# Side-chain substitutions in an antibody Fv directed at N-(5'-phosphoribosyl)anthranilate isomerase

A surface that mixes charged and nonpolar groups poses a double problem: a binder must cover the nonpolar patches while leaving each nearby charge either a partner or access to water. Such a site, formed by helices and loops, was examined on N-(5'-phosphoribosyl)anthranilate isomerase from Rhodobacterales, an enzyme of tryptophan biosynthesis. All structures and binding effects described here were computed, and none was measured.

Target sequence: MRLDRKAILSPCQTQWLDQVFSARAVAKGGVVRRAVRDTERMVGRAILASEVRRCGFHMVECGGQFIVICNDGEVQIVV

Starting antibody Fv: VH: EVQLVQSGAEVKKPGESLKISCKASGYTFTDHYIGWVRQMPGKGLEWMGIIRPANLKARYSPSFQGQVTISADKSISTAYLQWSSLKASDTAMYYCARQRPPAPDNNYWGQGTLVTVSS VL: DIQMTQSPSSLSASVGDRVTITCQASQDVEIFLNWYQQKPGKAPKLLIYDATNLHTGVPSRFSGSGSGTDFTLTISSLQPEDIATYYCQQILIIYKQTFGQGTKVEIK

Predicted starting complex, target first:
Amino acid sequence: MRLDRKAILSPCQTQWLDQVFSARAVAKGGVVRRAVRDTERMVGRAILASEVRRCGFHMVECGGQFIVICNDGEVQIVV
Amino acid sequence: EVQLVQSGAEVKKPGESLKISCKASGYTFTDHYIGWVRQMPGKGLEWMGIIRPANLKARYSPSFQGQVTISADKSISTAYLQWSSLKASDTAMYYCARQRPPAPDNNYWGQGTLVTVSS
Amino acid sequence: DIQMTQSPSSLSASVGDRVTITCQASQDVEIFLNWYQQKPGKAPKLLIYDATNLHTGVPSRFSGSGSGTDFTLTISSLQPEDIATYYCQQILIIYKQTFGQGTKVEIK
């Protein structure tokens, strides 16, 4: 997934995105969950995925949720 | 107001160690990255590396990996750049700069620390 | 590594001239390119972020364009206070940043 053009975000959309990468979420390689529906409404999955990738983090979609893993270690799916 | 205040100018000899500092104020230190940038006399800007104070993890440009150490002390909101053995080619201006996590821009910079290494 | 090449390395122009500086990335950096202004003896100052967005407080005569590998900084009407060196910076991934070599702008 790649971003060719970034729409200008409103202050509300920017705040929503900033909260995903808050110091609390990042501090211990934390995990942040966001509903797919909310993500698409606020900024779209492309913008979120782009910012996750820029930080070297990971994002998976599971059960209607995006799960952002604020850790740059290798990901392995065990089950 | 956001400020990054760097330690004063240094005059050193080759082989000496050095640790310079960048003290942050006016914001929550753990909310942002701190990057380090070198500018050799008369030359352009070179990105050296970055640290995230929230987890204290540092990352380096390949050109600087193994050449310097970037660290931070959360209790005093200070980032550091450190050499174990300086070379004459380390003579340069060194800047620290704050970056935001989701939109990393370098809109807050320290005043710079001039390091002179000569025999 | 992603190399950033600016053109020209230096230029001299008159007050009121339109000035164009280009920056070329060796790989696709999408829109993740910033422009900085640096005056002698001072730290760099952000002008443009994410290729086209004017940073707060920057005069409207500055604009940025491009995406992918080719980017342009434009000063629509050069002013005496615009004498500086200008740098592009790619930040596709935050821990693999690269600056261009700089463009020195002078007044005739």
């Amino acid at each position: 997934m790649r971003l060719d053009r970034k729409a200008i975000l409103s202050p509300c959309q920017t705040q929503w995105l900033d909260q995903v990468f808050s110091a609390r979420a990042v501090a211990k390689g934390g995990v942040v969950r966001r509903a797919v529906r909310d993500t698409e409404r606020m900024v779209g999955r492309a913008i979120l995925a782009s910012e996750v990738r820029r930080c070297g983090f990971h994002m998976v979609e599971c059960g209607g949720q995006f799960i952002v893993i604020c850790n740059d270690g290798e990901v392995q799916i065990v089950v | 107001e956001v400020q990054l205040v760097q330690s004063g100018a240094e005059v050193k000899k080759p082989g000496e160690s050095l640790k310079i500092s960048c003290k942050a104020s006016g914001y929550t230190f753990t909310d942002h990255y701190i990057g380090w940038v070198r500018q050799m006399p008369g030359k352009g800007l070179e990105w050296m590396g970055i640290i995230r104070p929230a987890n204290l993890k540092a990352r380096y440009s390949p050109s600087f990996q193994g050449q310097v150490t970037i660290s931070a002390d959360k209790s005093i909101s200070t980032a550091y750049l450190q050499w174990s053995s300086l070379k004459a080619s380390d003579t340069a201006m060194y800047y620290c700069a704050r970056q935001r996590p989701p939109a990393p821009d370098n809109n807050y910079w320290g005043q710079g620390t001039l390091v002179t290494v000569s025999s | 590594d992603i190399q950033m090449t600016q053109s020209p390395s230096s230029l001299s122009a008159s007050v009121g001239d339109r000035v164009t500086i280009t920056c070329q990335a060796s790989q696709d950096v999408e829109i993740f390119l910033n422009w900085y202004q640096q005056k002698p003896g001072k730290a760099p100052k952000l002008l443009i972020y994410d290729a086209t967005n004017l940073h707060t407080g920057v005069p409207s005569r500055f604009s940025g364009s491009g995406s992918g590998t080719d980017f342009t900084l434009t000063i629509s009407s050069l002013q005496p206070e615009d004498i500086a060196t200008y740098y592009c910076q790619q930040i596709l991934i935050i821990y693999k940043q690269t600056f261009g070599q700089g463009t020195k702008v002078e007044i005739k």

Residues were numbered sequentially along each chain. Each variant was compared with the parent sequence, meaning the best design up to that point.

## Light-chain Phe32→Ile

Light-chain Phe32, in CDR-L1, lay against target Leu3 and Arg54. With isoleucine in its place, predicted binding was far weaker than that of the parent sequence. No reliable bound structure emerged, so a need for the broad aromatic face could only be inferred.

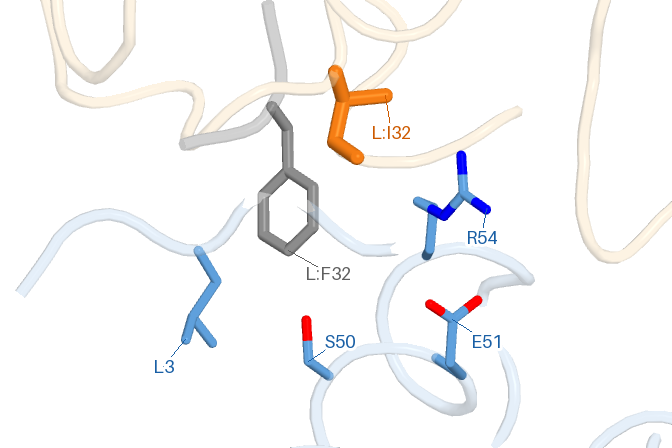
Light-chain Phe32→Ile, with the old side chain gray, the new one orange, and target Leu3, Ser50, Glu51 and Arg54 blue. Each close-up shows one of several predicted models, with close polar atoms joined by dashes; the description keeps to bonds found in a majority of the models.

## Light-chain Glu30→Phe

Light-chain Glu30, also in CDR-L1, formed a salt bridge with target Arg53, hydrogen-bonded to the Leu3 backbone and touched Arg2. The computed effect of phenylalanine on affinity was severely detrimental. The variant could not be placed with confidence, plausibly because a nonpolar ring could replace neither polar interaction.

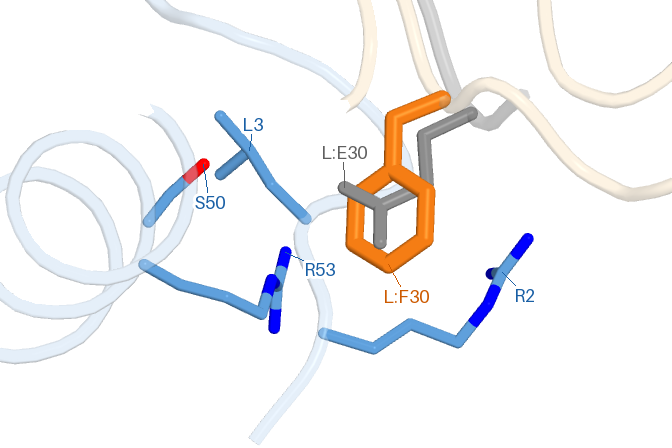
Light-chain Glu30→Phe, overlaid on the parent pose, near target Arg2, Leu3 and Arg53.

## Light-chain Ile31→Phe

Light-chain Ile31 rested along the target loop from Leu3 to Lys6. In silico, the phenylalanine variant's affinity was about level with that of the parent sequence, which was retained. The ring kept only the Leu3 contact, and gains and losses elsewhere in the interface may have offset one another.

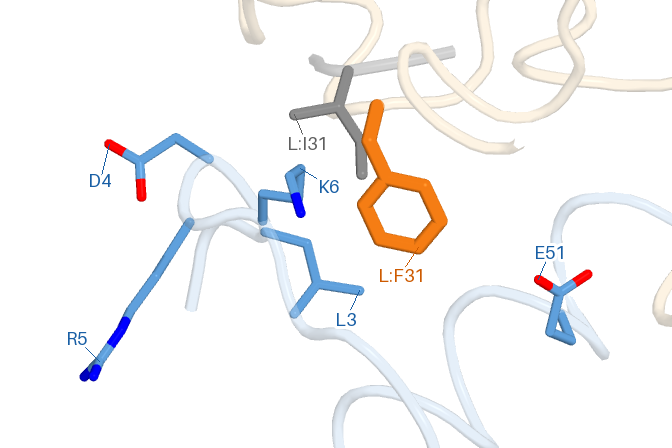
Light-chain Ile31→Phe beside target Leu3, Asp4, Arg5 and Lys6.

## Heavy-chain Ala54→Val and light-chain Glu30→Met

Heavy-chain Ala54, in CDR-H2, touched target Val26, while light-chain Glu30 paired with target Arg53. Once valine and methionine were introduced, predicted affinity fell sharply, and the bound arrangement was uncertain. Loss of the carboxylate was a plausible cause, as with phenylalanine, although crowding by valine could not be excluded.

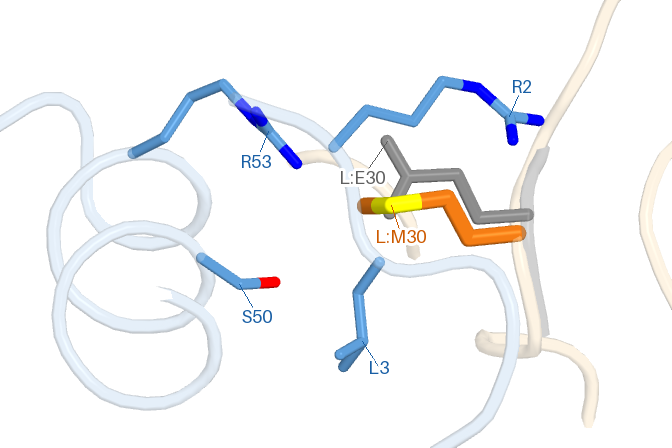
Light-chain Glu30→Met, overlaid on the parent pose, near target Arg2, Leu3 and Arg53.

## Light-chain Ile93→Ser

Light-chain Ile93, in CDR-L3, only grazed target Arg53 and Arg54. The serine variant's affinity was estimated to be higher, and it became the parent sequence. Serine itself scarcely reached Arg54, but heavy-chain Pro101 gained contact with target Phe21, and the heavy-chain Ala103 backbone hydrogen-bonded to target Glu51. Removing an underused hydrophobic group may have let the neighbouring loops settle.

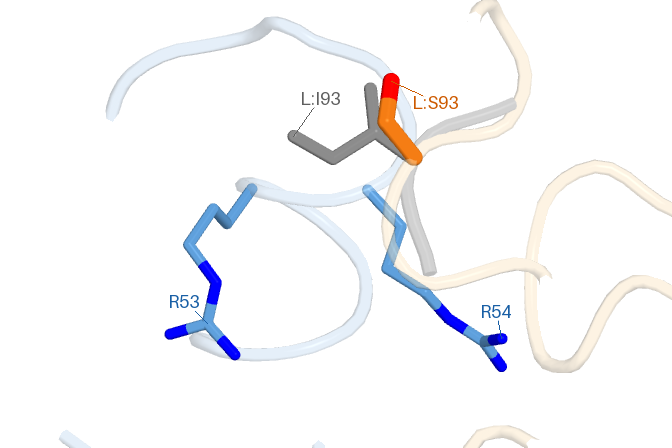
Light-chain Ile93→Ser beside target Arg53 and Arg54.

## Light-chain Ile94→Asn

Light-chain Ile94 shared a backbone hydrogen bond with target Arg54 and leaned on Cys55. The asparagine variant was predicted to bind more loosely than the parent sequence. The backbone bond survived, but packing moved from Cys55 to Arg54, and the newly acquired CDR-H3 contacts disappeared. This suggested that Cys55 was better served by a nonpolar neighbour.

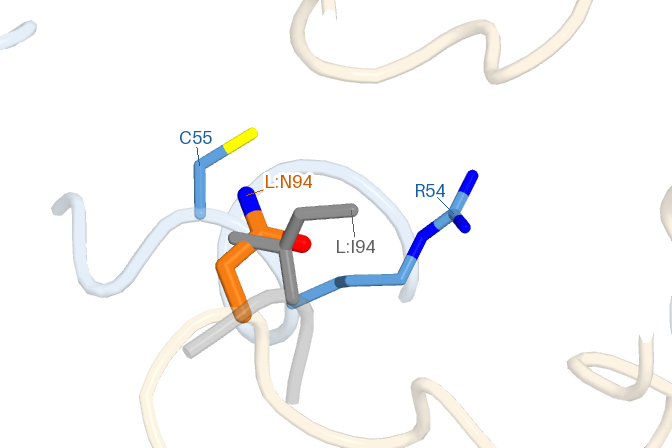
Light-chain Ile94→Asn beside target Arg54 and Cys55.

## Heavy-chain Pro104→Phe

Heavy-chain Pro104, in CDR-H3, sat against target Arg54. Modelled binding of the phenylalanine variant was much weaker than that of the parent sequence. Despite its size, the ring hardly met Arg54, and heavy-chain Ala103 lost its bond to target Glu51. Proline's restricted backbone had probably helped to shape the loop.

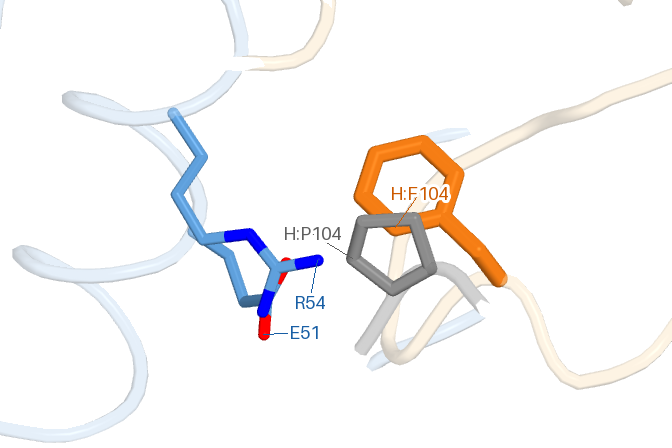
Heavy-chain Pro104→Phe beside target Glu51 and Arg54.

## Light-chain Ile31→Trp and Leu92→Tyr

Light-chain Ile31 now touched target Leu3 and Arg5, whereas light-chain Leu92 merely brushed target Arg54. The predicted effect of introducing tryptophan and tyrosine was beneficial, and both were carried forward.

Trp31 kept those partners and extended to target Lys6, Ile47 and Ser50, spanning loop and helix. Tyr92 lay against target Arg53 and hydrogen-bonded to it through its own backbone. The wider aromatic coverage apparently outweighed contacts lost elsewhere, although neither substitution was tested alone.

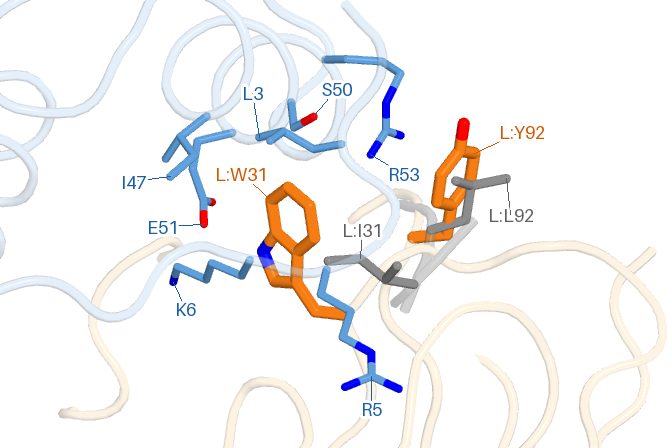
Light-chain Ile31→Trp and Leu92→Tyr among target Leu3, Arg5, Lys6, Ile47, Ser50 and Arg53.

## Light-chain Trp31→Ile and Ser93→Asn

Light-chain Trp31, which bridged the target's loop and helix, reverted to isoleucine, and light-chain Ser93, on the fringe of target Arg53 and Arg54, became asparagine. In silico, affinity declined relative to the parent sequence. Isoleucine held no persistent contact and asparagine remained peripheral, which supported a role for the indole without isolating it.

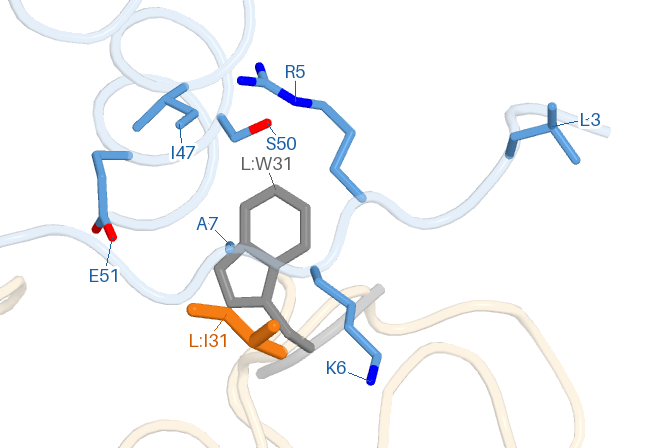
Light-chain Trp31→Ile among target Leu3, Arg5, Lys6, Ile47 and Ser50.

## Light-chain Ser93→Lys and Tyr95→Phe

Light-chain Ser93 bordered target Arg53 and Arg54, and light-chain Tyr95 at this stage touched and hydrogen-bonded to target Asp72. Once lysine and phenylalanine were present, expected affinity was lower than that of the parent sequence. Phe95 kept the packing without the bond, and Lys93 made little contact. Either the missing hydroxyl or a positive charge near the arginines could have been responsible.

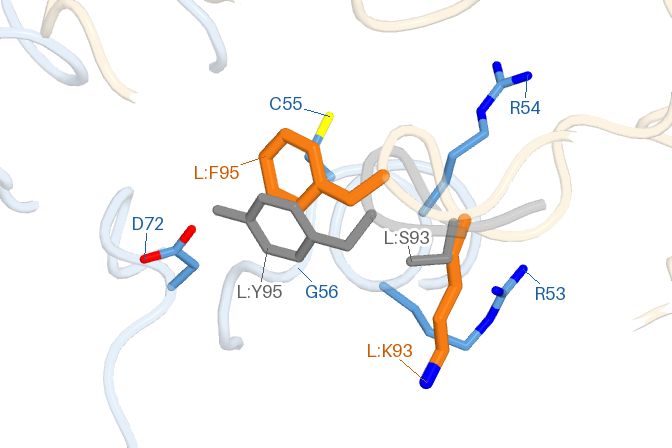
Light-chain Ser93→Lys and Tyr95→Phe with target Arg53, Arg54, Cys55 and Asp72.

## Heavy-chain Tyr33→Trp and light-chain Ile94→Phe

Heavy-chain Tyr33, in CDR-H1, only just reached target Cys55 and Phe57, while light-chain Ile94 touched Cys55 and bonded to the target Arg54 backbone. The variant carrying tryptophan and phenylalanine was estimated to have higher affinity and became the parent sequence.

Trp33 settled against Cys55 and Phe57, and Phe94 covered Arg54 and Cys55 with the backbone bond intact, although light-chain Tyr95 left target Asp72. Together, the larger rings probably enclosed this nonpolar patch more completely.

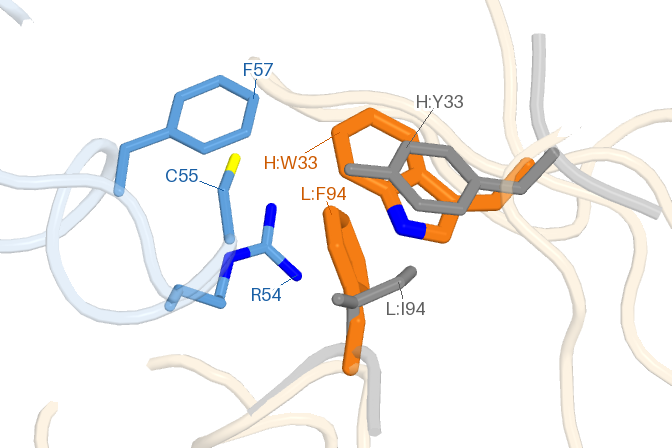
Heavy-chain Tyr33→Trp and light-chain Ile94→Phe around target Arg54, Cys55 and Phe57.

## Heavy-chain Asp31→Gln

Heavy-chain Asp31, in CDR-H1, made only marginal contact with target Ala27. The glutamine variant was predicted to bind more tightly and was adopted as the parent sequence. Gln31 met target Ser22 and Ala27 and hydrogen-bonded to the Ala23 backbone, while heavy-chain Thr30 also reached Ala27. A longer, neutral side chain able to donate a hydrogen bond seemed better suited to this stretch of backbone.

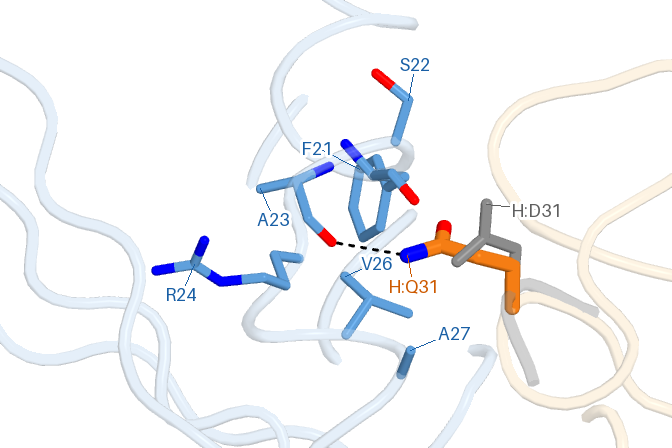
Heavy-chain Asp31→Gln beside target Ser22, Ala23 and Ala27.

## Light-chain Tyr95→Leu

Light-chain Tyr95 now rested on target Cys55 and hydrogen-bonded to its backbone. With leucine there, computed binding was weaker than that of the parent sequence. Leucine only skimmed target Asp72, and heavy-chain Gln31 lost its bond to target Ala23. The shorter side chain presumably suffered from lacking both tyrosine's reach and its hydroxyl.

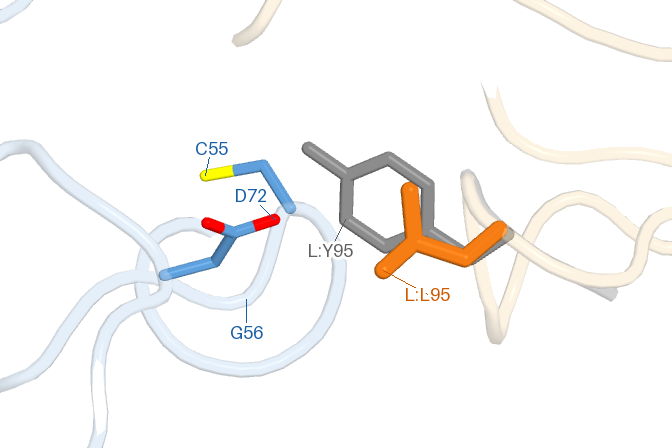
Light-chain Tyr95→Leu near target Cys55, Gly56 and Asp72.

## Heavy-chain Asp105→Arg and light-chain Phe32→Leu

Heavy-chain Asp105, in CDR-H3, formed a salt bridge with target Arg54, and light-chain Phe32 covered target Ser50, Glu51 and Arg54. The modelled effect of introducing arginine and leucine was strongly detrimental. Arg105 paired with target Asp18 instead, while Leu32 scarcely reached Ser50 and Arg54. Both substitutions withdrew support from Arg54, a likely cause, but their shares could not be separated.

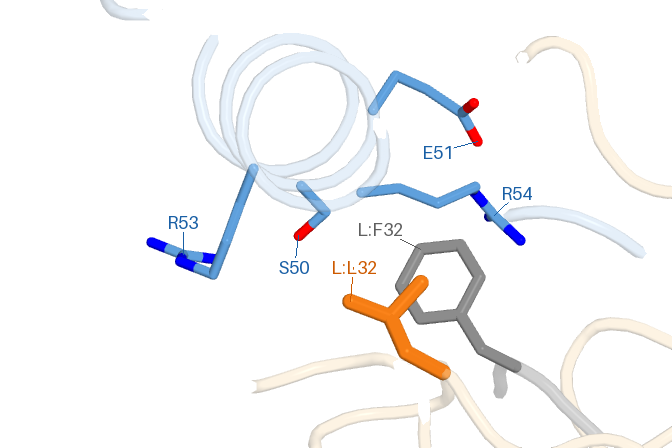
Light-chain Phe32→Leu beside target Ser50, Glu51, Arg53 and Arg54.

## Heavy-chain Pro101→Asn and Pro102→Glu

Heavy-chain Pro101 contacted target Phe21, Glu51 and Cys55, and the adjacent Pro102 contacted target Leu17, Asp18, Phe21 and Glu51. In silico, replacement by asparagine and glutamate reduced affinity far below that of the parent sequence. No dependable complex was obtained. The substitutions may have loosened the loop, removed nonpolar packing or brought a negative charge too near the target's acids.

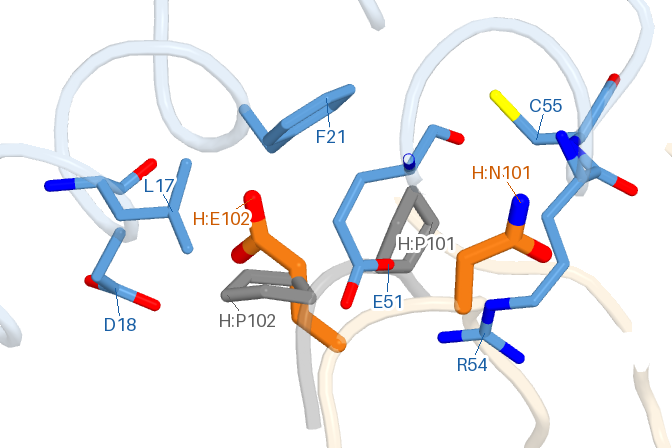
Heavy-chain Pro101→Asn and Pro102→Glu, overlaid on the parent pose, near target Leu17, Asp18, Phe21 and Glu51.

## Heavy-chain Arg100→Gly

Heavy-chain Arg100 formed a salt bridge with target Asp18 and lay across Phe21 and Ser22. Once glycine replaced it, predicted affinity was far lower than that of the parent sequence. Glycine made no lasting contact, and heavy-chain Gln31 lost its hydrogen bond. Arginine had probably contributed through both charge and packing, and glycine may also have made CDR-H3 more flexible.

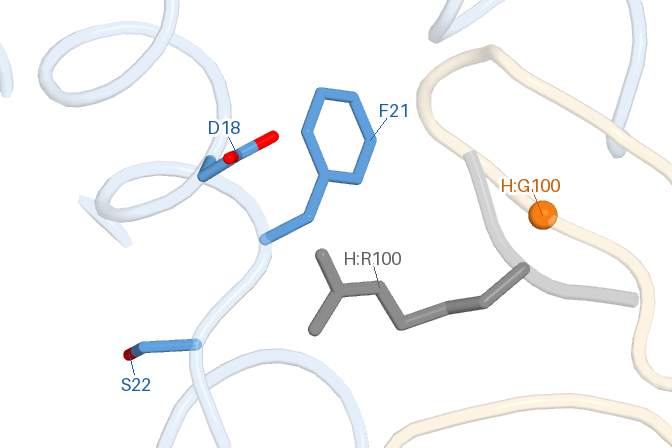
Heavy-chain Arg100→Gly beside target Asp18, Phe21 and Ser22.

## Heavy-chain Arg59→His and light-chain Tyr95→Phe

Heavy-chain Arg59, in CDR-H2, formed a salt bridge with target Asp72, while light-chain Tyr95 touched and hydrogen-bonded to target Cys55. With histidine and phenylalanine, affinity was estimated to be much lower than that of the parent sequence. His59 hardly reached Asp72, Phe95 retained only its packing, and hydrogen bonds elsewhere were lost. The broken salt bridge and the missing hydroxyl may both have mattered.

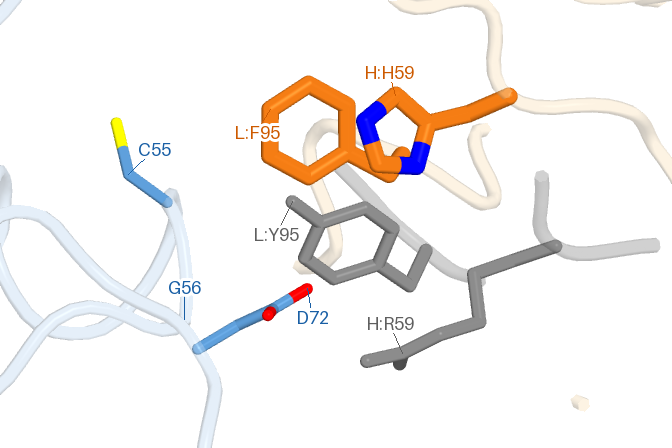
Heavy-chain Arg59→His and light-chain Tyr95→Phe near target Cys55, Gly56 and Asp72.

## Heavy-chain Arg52→Ser and light-chain Asp50→Ser

Heavy-chain Arg52, in CDR-H2, hydrogen-bonded to the backbones of target Val26 and Cys70 and lay against Phe57. Light-chain Asp50, in CDR-L2, sat near the similarly charged target Glu51. The double serine variant was predicted to bind far more loosely than the parent sequence. Neither serine engaged the target consistently, and CDR-H1 lost contacts. Any relief of repulsion was apparently outweighed by removal of the arginine's interactions.

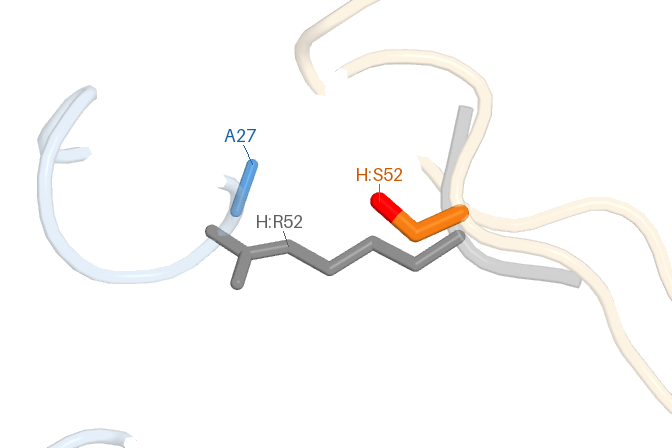
Heavy-chain Arg52→Ser with target Ala27, the parent binder overlaid on the variant's pose.

## The resulting design

The best design overall was the heavy-chain Asp31→Gln variant, which also carried heavy-chain Tyr33→Trp and light-chain Ile31→Trp, Leu92→Tyr, Ile93→Ser and Ile94→Phe. Its predicted binding was far stronger than that of the starting Fv, and its interface was modelled with confidence.

Final sequence: VH: EVQLVQSGAEVKKPGESLKISCKASGYTFTQHWIGWVRQMPGKGLEWMGIIRPANLKARYSPSFQGQVTISADKSISTAYLQWSSLKASDTAMYYCARQRPPAPDNNYWGQGTLVTVSS VL: DIQMTQSPSSLSASVGDRVTITCQASQDVEWFLNWYQQKPGKAPKLLIYDATNLHTGVPSRFSGSGSGTDFTLTISSLQPEDIATYYCQQIYSFYKQTFGQGTKVEIK

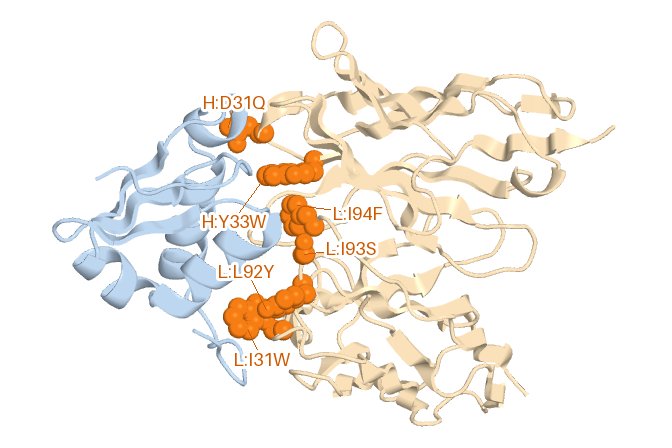
The final complex, with the target pale blue, the binder pale orange and side chains that differ from the start as orange spheres.

## What the predictions favored

The predictions favored complementary charges across the site. Heavy-chain Arg100 met target Asp18, heavy-chain Lys57 and Arg59 met target Asp72, and heavy-chain Asp105 met target Arg54, while light-chain Asp28 and Glu30 paired with target Arg2 and Arg53. Of these, heavy-chain Arg100 and light-chain Glu30 were supported by single substitutions. Long hydrogen-bond donors reached the target backbone from heavy-chain Gln31 and Arg52 and light-chain Tyr95.

Broad aromatic side chains were favored where they could lie against the target: light-chain Trp31, Phe32 and Tyr92 along the helix from Ile47 to Arg54, and light-chain Phe94 and heavy-chain Trp33 around target Cys55, although the added rings were gained in pairs. The models also preferred prolines at heavy-chain positions 101, 102 and 104, the first two tested only together, and a small serine at the peripheral light-chain position 93.

The changes to avoid, on this computed evidence, were removing paired charges, replacing the CDR-H3 prolines, exchanging contacting aromatics for smaller aliphatic residues, and putting a polar side chain at light-chain position 94, beside target Cys55.